# Editing a nanobody against a CDI immunity protein

The target was a CDI immunity protein domain-containing protein from Burkholderiaceae.

Target sequence: MDYFKEAFGGFHPLFDQDAALKLALDVIFADHRLDDLISVISFEERVAGIGGEPGWIIEHREEFDEGWPQGSTFRSFVEPEVYPMENPEFYCDDKTFRRYVEAIANVYEVRHPERKQDLDRLKAALSGL

Starting nanobody, numbered sequentially along the chain: QVQLQESGGGLVQAGGSLRLSCAASGSGFFIIRMGWYRQAPGKEREFVATIAIGGRTNYADSVKGRFTISRDNAKNTVYLQMNSLKPEDTAVYYCAVKVLDLSSGYHIEYYWGQGTQVTVSS

Predicted starting complex, target first:
């Protein structure tokens, strides 16, 4: 069920600056939460973020989100006490977020061809980034 | 649902201090970020300060060095300590909280308080 190695080449919680995003996406795809991911990408029903137990979130920057690095549009965060990581927070722009989601979605498609319709909807949502 | 209780506003002379509080109560949510915004008469609402779950704080340039945001995680309460107040700080101050809603499929939602008046006289 671990997508890290195939999608991203590995995961090193002590060094990876992008660890929070990798972990969140691994959980999202392991739990088949494609509809939720589409919703946060596209602001469907004004969903500006998703999360899960134990203790992770992905936020899509809204009009009222202040103090983010210049140019960033997505934030991933994990609770350090649940996921002991050196970098529990990762900000990125649309291009970077799309690249990560595409990488894990390609691995997911091979493992779950029965979900092609949902993956096509996800690809459509990503194309708007 | 999240309910917000703001307190601590009032009238103070320039150079004085006030401390605002905002407590979030209810069930089925996890707080991601809390913060303060303000709106003076005839002006648009503006950002004042935020504090994220990891403790990172951010301030508007106009309040840096005078205002301090802090959080009591056990009480789900955010505080804004306002020192060296100026007449230009006069506004309605709104608490805002961003939560992970556990009952809505773990979607992130924003809630606003009803506001508390701060008036700084010269």
């Amino acid at each position: 069920m671990d997508y890290f190695k195939e999608a991203f080449g590995g995961f090193h919680p002590l060094f990876d600056q992008d660890a929070a995003l990798k972990l969140a996406l691994d959980v999202i795809f392991a739990d088949h939460r494609l509809d939720d991911l589409i919703s946060v990408i596209s602001f469907e029903e004004r969903v500006a973020g998703i999360g899960g137990e134990p203790g992770w979130i992905i936020e899509h920057r809204e009009e009222f989100d202040e103090g983010w690095p210049q140019g960033s549009t997505f934030r991933s965060f994990v609770e350090p006490e649940v996921y002991p990581m050196e970098n529990p927070e990762f900000y990125c722009d649309d291009k970077t977020f799309r690249r990560y989601v595409e990488a894990i979605a390609n691995v997911y498609e091979v493992r779950h061809p029965e979900r092609k319709q949902d993956l096509d909807r996800l690809k459509a949502a990503l194309s708007g980034l | 649902q999240v309910q917000l209780q703001e307190s601590g506003g009032g009238l103070v002379q320039a150079g004085g201090s006030l401390r605002l509080s905002c407590a979030a109560s209810g069930s089925g949510f996890f707080i991601i970020r809390m913060g303060w915004y303000r709106q003076a008469p005839g002006k648009e609402r503006e950002f004042v300060a935020t504090i994220a779950i990891g403790g990172r704080t951010n301030y508007a340039d106009s309040v840096k060095g005078r205002f301090t945001i802090s959080r009591d995680n056990a009480k789900n309460t955010v505080y804004l300590q306002m020192n060296s107040l100026k007449p230009e700080d006069t506004a309605v101050y709104y608490c805002a909280v961003k939560v992970l809603d556990l009952s809505s499929g773990y979607h992130i939602e924003y809630y606003w308080g009803q506001g508390t008046q701060v008036t700084v006289s010269s």

All structures and binding outcomes here were computed predictions, not measurements.

Mutant 1. Asparagine in place of Ile53, in the binder's CDR2, gave a predicted gain and was kept. Isoleucine had only grazed the target's Phe77, whereas asparagine rested against that ring and hydrogen-bonded to the target's Arg75. Supplying a polar partner for that arginine probably helped, even though CDR3 lost hydrogen bonds elsewhere.

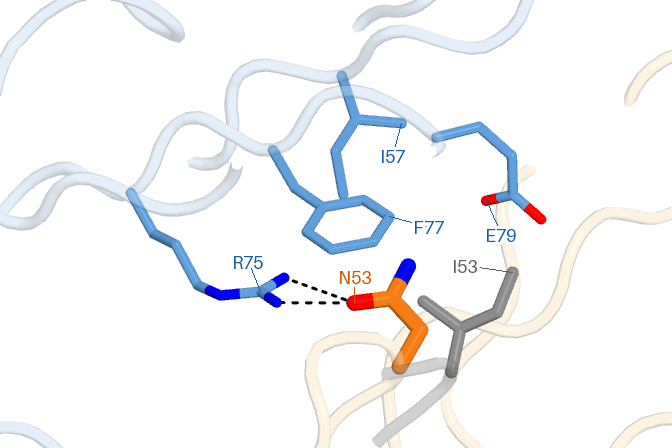
Asparagine (new side chain, orange) in place of Ile53 (old, gray), with target residues including Arg75 and Phe77 in blue. Here and below, any dashes link polar atoms that lie close in one sampled model; the text goes by what most predictions agree on, which may be fewer bonds.

Mutant 2. With histidine in place of Asn53, predicted affinity decreased. The position lost its hold on the target's Arg75 and Phe77, suggesting that the bulkier ring could not sit where the amide had. Asparagine stayed.

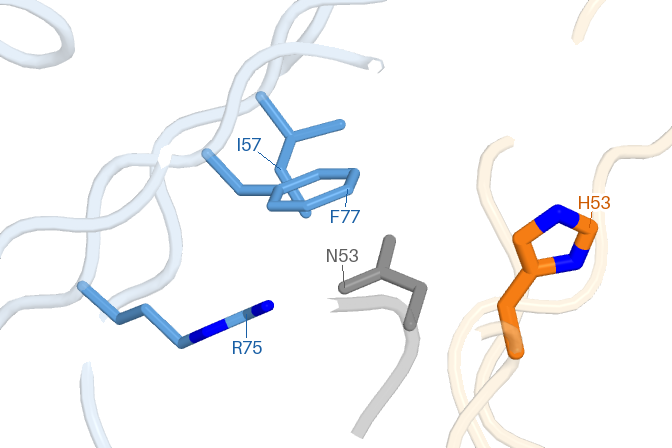
Histidine in place of Asn53, with target Ile57, Arg75 and Phe77.

Mutant 3. Phenylalanine in place of Asn53 and glutamine in place of CDR3's Ile108 produced a large predicted loss. Asn53 had bonded to the target's Arg75, and Ile108 had lain against its strand residues Gly49 and Glu59. The mutant could not be placed reliably on the target, and neither edit could be singled out.

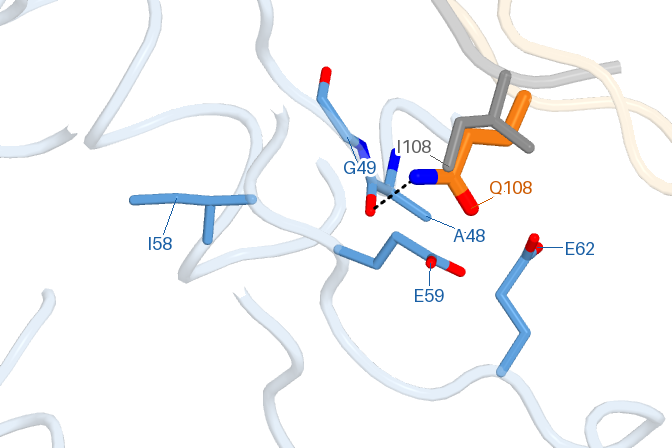
Glutamine in place of Ile108, with target Gly49, Glu59 and Glu62.

Mutant 4. Threonine in place of Arg56, in CDR2, left predicted affinity about the same and was not adopted. Arginine had leaned on the target's Pro69 and Tyr91. Threonine kept the Tyr91 contact and hydrogen-bonded to the target's Glu89 through both backbone and side chain, apparently an even trade.

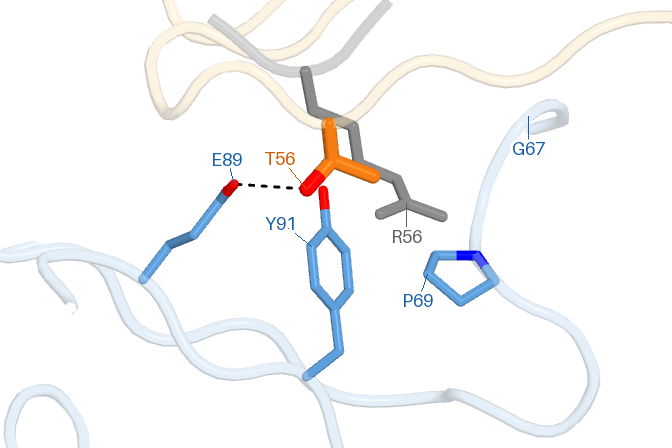
Threonine in place of Arg56, with target Pro69, Glu89 and Tyr91.

Mutant 5. Glutamine in place of CDR2's Asn58 came out behind in the prediction. Asparagine had sat against Gly67 in a target loop. The longer amide may have fitted less well, but the modelled complex was too uncertain to tell.

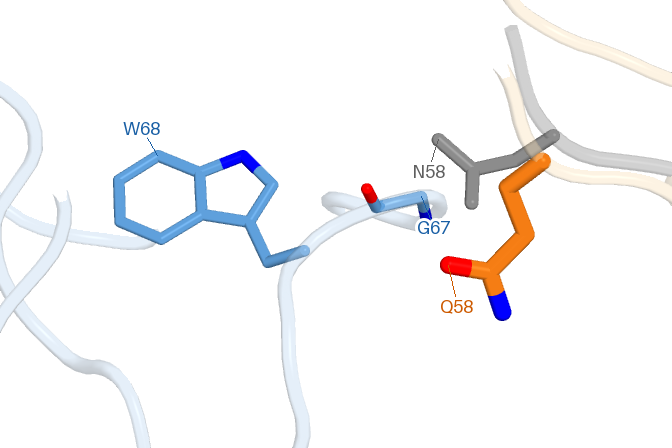
Glutamine in place of Asn58, with target Gly67 and Trp68.

Mutant 6. With leucine in place of Ile32, in CDR1, the nanobody was predicted to bind much more weakly. Isoleucine had packed against the target's Ile57, and no dependable arrangement emerged for the mutant. The two side chains differ only in branching, so shape may have mattered here.

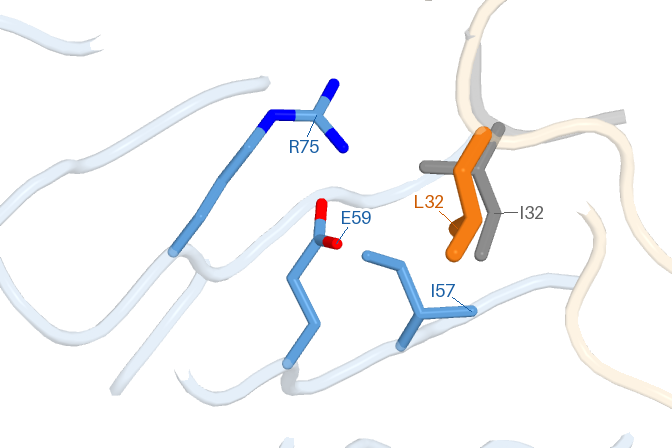
Leucine in place of Ile32, with target Ile57, Glu59 and Arg75.

Mutant 7. Isoleucine in place of Thr50, histidine in place of Asn58 and arginine in place of Tyr110 increased predicted affinity, making this the best design so far. In CDR2, position 50 still brushed the target's Glu66 and position 58 still met its Gly67. In CDR3, Arg110 traded tyrosine's contacts with target Phe64 and Asp65 for a salt bridge to Glu62. Positive charge plausibly suited this acidic loop, although the edits were not separated, and the binder's Arg56 also gained a salt bridge to target Glu89.

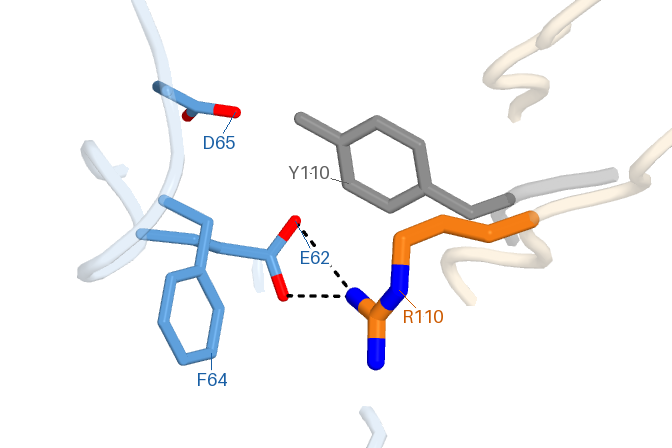
Arginine in place of Tyr110, with target Glu62, Phe64 and Asp65.

Mutant 8. Asparagine in place of His58, with glycine in place of CDR3's Tyr106, fell far behind in the prediction. Histidine had rested on the target's Gly67, while tyrosine had only skimmed its Gly49 and Ile50. The nanobody shifted, and neither new residue found a stable partner. The contacts did not reveal which edit caused the move.

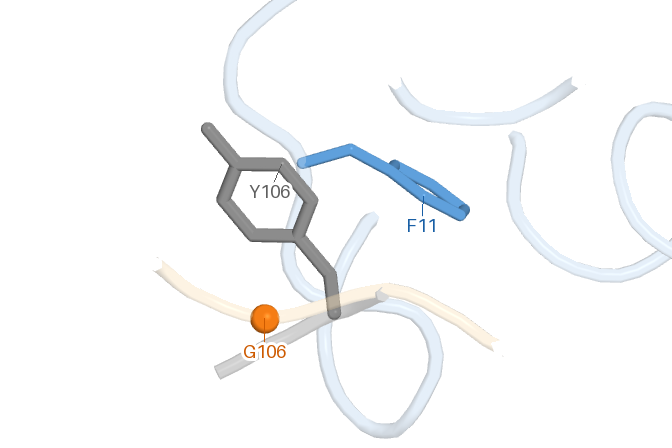
Glycine in place of Tyr106, with the old binder laid onto the new pose and target Phe11 drawn.

Mutant 9. Glutamate in place of Ile32, asparagine in place of Gly54 and methionine in place of Arg56 brought a predicted loss. The binder moved, and all three positions ended up without lasting contacts. Gone were Ile32's packing on target Ile57, Gly54's light touch on Arg75 and Phe77, and Arg56's hold on Glu89 and Tyr91. Putting a charge at a hydrophobic contact and removing one from a salt bridge could both have hurt.

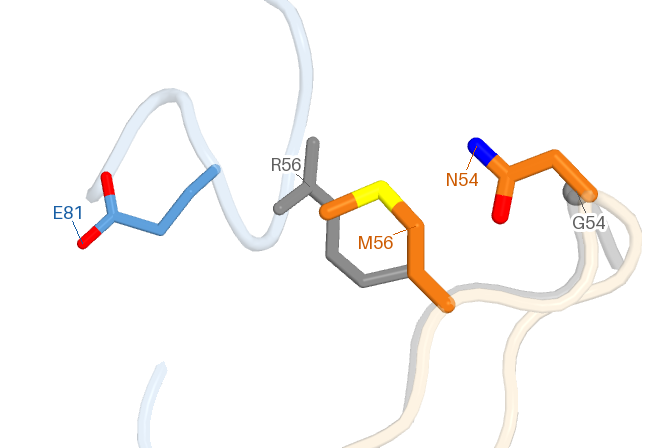
Methionine in place of Arg56 and asparagine in place of Gly54, with the old binder laid onto the new pose and target Glu81 drawn.

Mutant 10. Asparagine in place of Ala52, glycine in place of Tyr106 and valine in place of Ile108 came out ahead in the prediction, and all were carried forward. In CDR2, alanine had hardly reached the target's Arg75, while Asn52 hydrogen-bonded to its Glu89. Gly106 and Val108 formed backbone hydrogen bonds with target Gly51 and Gly49, respectively, and valine preserved the packing on Ala48 and Gly49. Smaller side chains may have let CDR3 pair with this strand. The same glycine had appeared in mutant 8, so the accompanying edits evidently mattered.

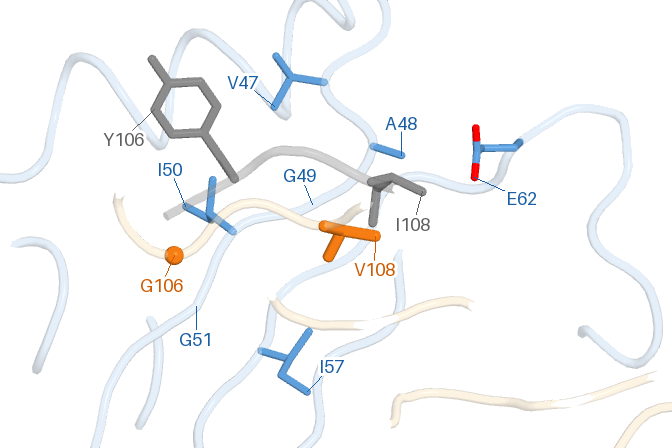
Valine in place of Ile108 and glycine in place of Tyr106, with target Ala48, Gly49, Ile50 and Gly51.

Mutant 11. Histidine in place of the binder's Arg33 and tyrosine in place of Gly105 sharply decreased predicted affinity. In CDR1, a salt bridge to target Glu59 gave way to a faint touch on Asp65. In CDR3, position 105 lost its backbone hydrogen bond to the target's own Arg33, and Arg110 lost its bridge to target Glu62. Either edit could have been responsible.

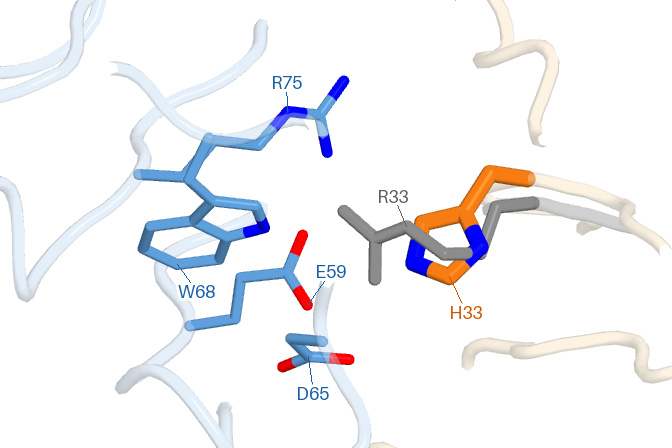
Histidine in place of binder Arg33, with target Glu59, Asp65 and Arg75.

Mutant 12. A design with valine in place of Ile32, phenylalanine in place of Ile50 and methionine in place of CDR3's Leu100 was predicted to bind more weakly. Valine still met the target's Ile57, and phenylalanine made fuller contact with its Glu66 and Gly67. Methionine kept target Gly51 and Ile57 but exchanged Ile50 for Gly52. These contacts did not clearly explain the loss.

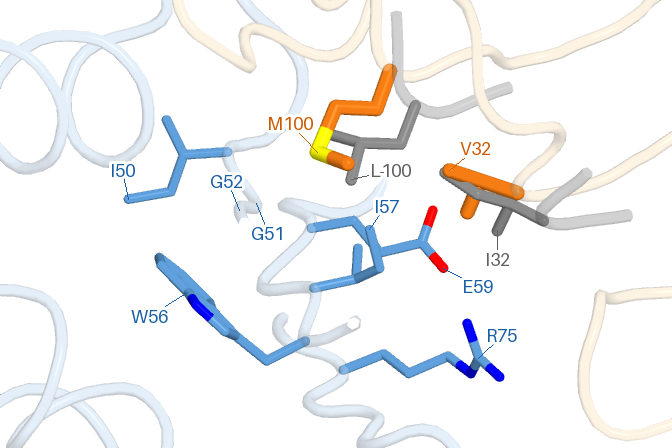
Methionine in place of Leu100 and valine in place of Ile32, with target Ile50, Gly51, Gly52 and Ile57.

Mutant 13. Lysine in place of Arg56, tyrosine in place of His58 and proline in place of Leu100 came out behind the best design so far in the prediction. Lysine maintained the salt bridge to target Glu89, and tyrosine added a hydrogen bond to the backbone of Gly67. Proline, however, gave up nearly all of leucine's packing on target Ile50, Gly51 and Ile57, a plausible but unisolated cause.

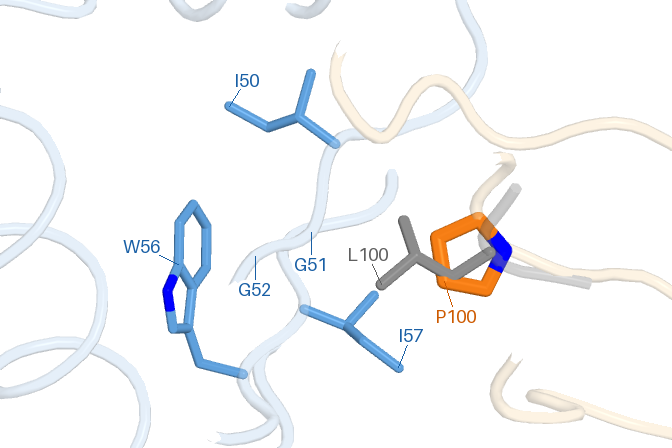
Proline in place of Leu100, with target Ile50, Gly51 and Ile57.

Mutant 14. Lysine in place of Leu100 led to a predicted loss. It formed a salt bridge with the target's Glu79 and still touched Gly51 and Ile57, but no longer Ile50. The binder's Lys98 and His107 also lost their links to target Glu59 and Asp36. The new charge pair apparently did not repay those costs.

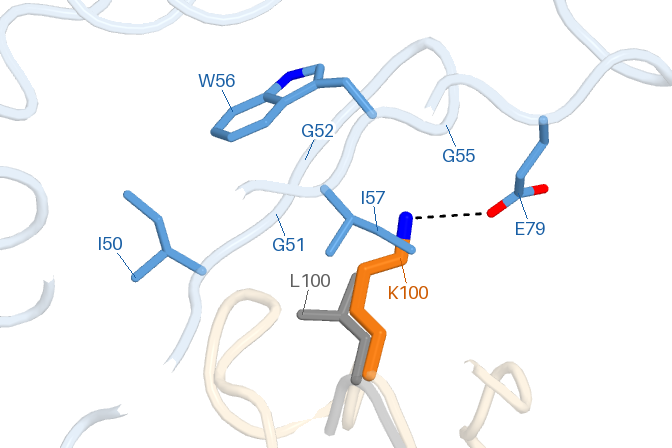
Lysine in place of Leu100, with target Ile50, Ile57 and Glu79.

Mutant 15. With arginine in place of Phe30 and lysine in place of His107, the nanobody was predicted to bind more tightly, and both edits were kept. In CDR1, Arg30 just reached the target's Glu79, where phenylalanine had lacked a steady partner. In CDR3, Lys107 turned a hydrogen bond with target Asp36 into a salt bridge and lay against Val47 and Ile50. Its charged tip and greasy stem seemed suited to that mixed patch, though Arg30 may also have contributed.

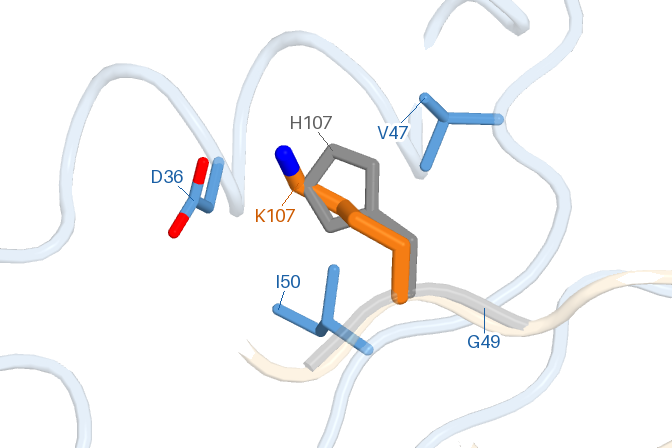
Lysine in place of His107, with target Asp36, Val47 and Ile50.

Mutant 16. Isoleucine in place of Asn53, restoring the starting residue, decreased predicted affinity. Contact with the target's Phe77 survived, but the hydrogen bond to Arg75 vanished, as did the one from binder Asn52 to target Glu89. Salt bridges gained elsewhere did not appear to compensate.

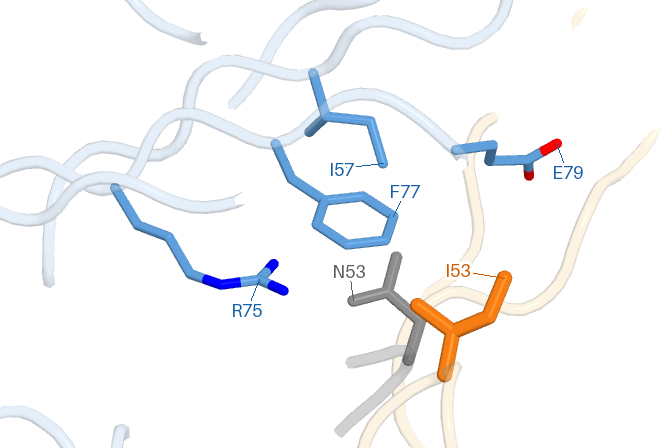
Isoleucine in place of Asn53, with target Arg75 and Phe77.

The best design overall was mutant 15, which also carried the edits of mutants 1, 7 and 10. It was predicted to bind far more tightly than the start, with a confidently modelled interface.

Final sequence: QVQLQESGGGLVQAGGSLRLSCAASGSGFRIIRMGWYRQAPGKEREFVAIINNGGRTHYADSVKGRFTISRDNAKNTVYLQMNSLKPEDTAVYYCAVKVLDLSSGGKVERYWGQGTQVTVSS

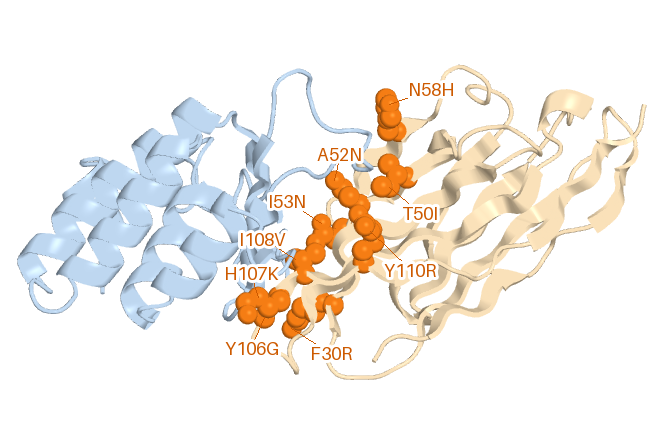
The final complex, with the target pale blue, the binder pale orange and side chains that differ from the start as orange spheres.

Against this target, the predictions favored positive side chains facing acidic ones: binder Arg33 with target Glu59, Lys98 with Glu62 and Asp65, Lys107 with Asp36, and Arg110 with Glu62. Binder Arg56 paired with Glu89, though a hydrogen-bonding threonine did about as well in an earlier design. The clearest single preference was asparagine at binder position 53, beside the target's Arg75 and Phe77. The favored design also kept hydrophobic Ile32 and Leu100 against target Ile57, laid small Gly106 and Val108 along the target's Gly49 to Gly51 strand, and met its Phe64 to Gly67 loop with the rings of Tyr37, Phe47 and His58.

The predictions argued against histidine or isoleucine at binder position 53, leucine at 32, glutamine at 58 and lysine at 100. Combinations that replaced the binder's Ile32, Arg33 or Leu100 also fell behind, making those residues sensible ones to preserve.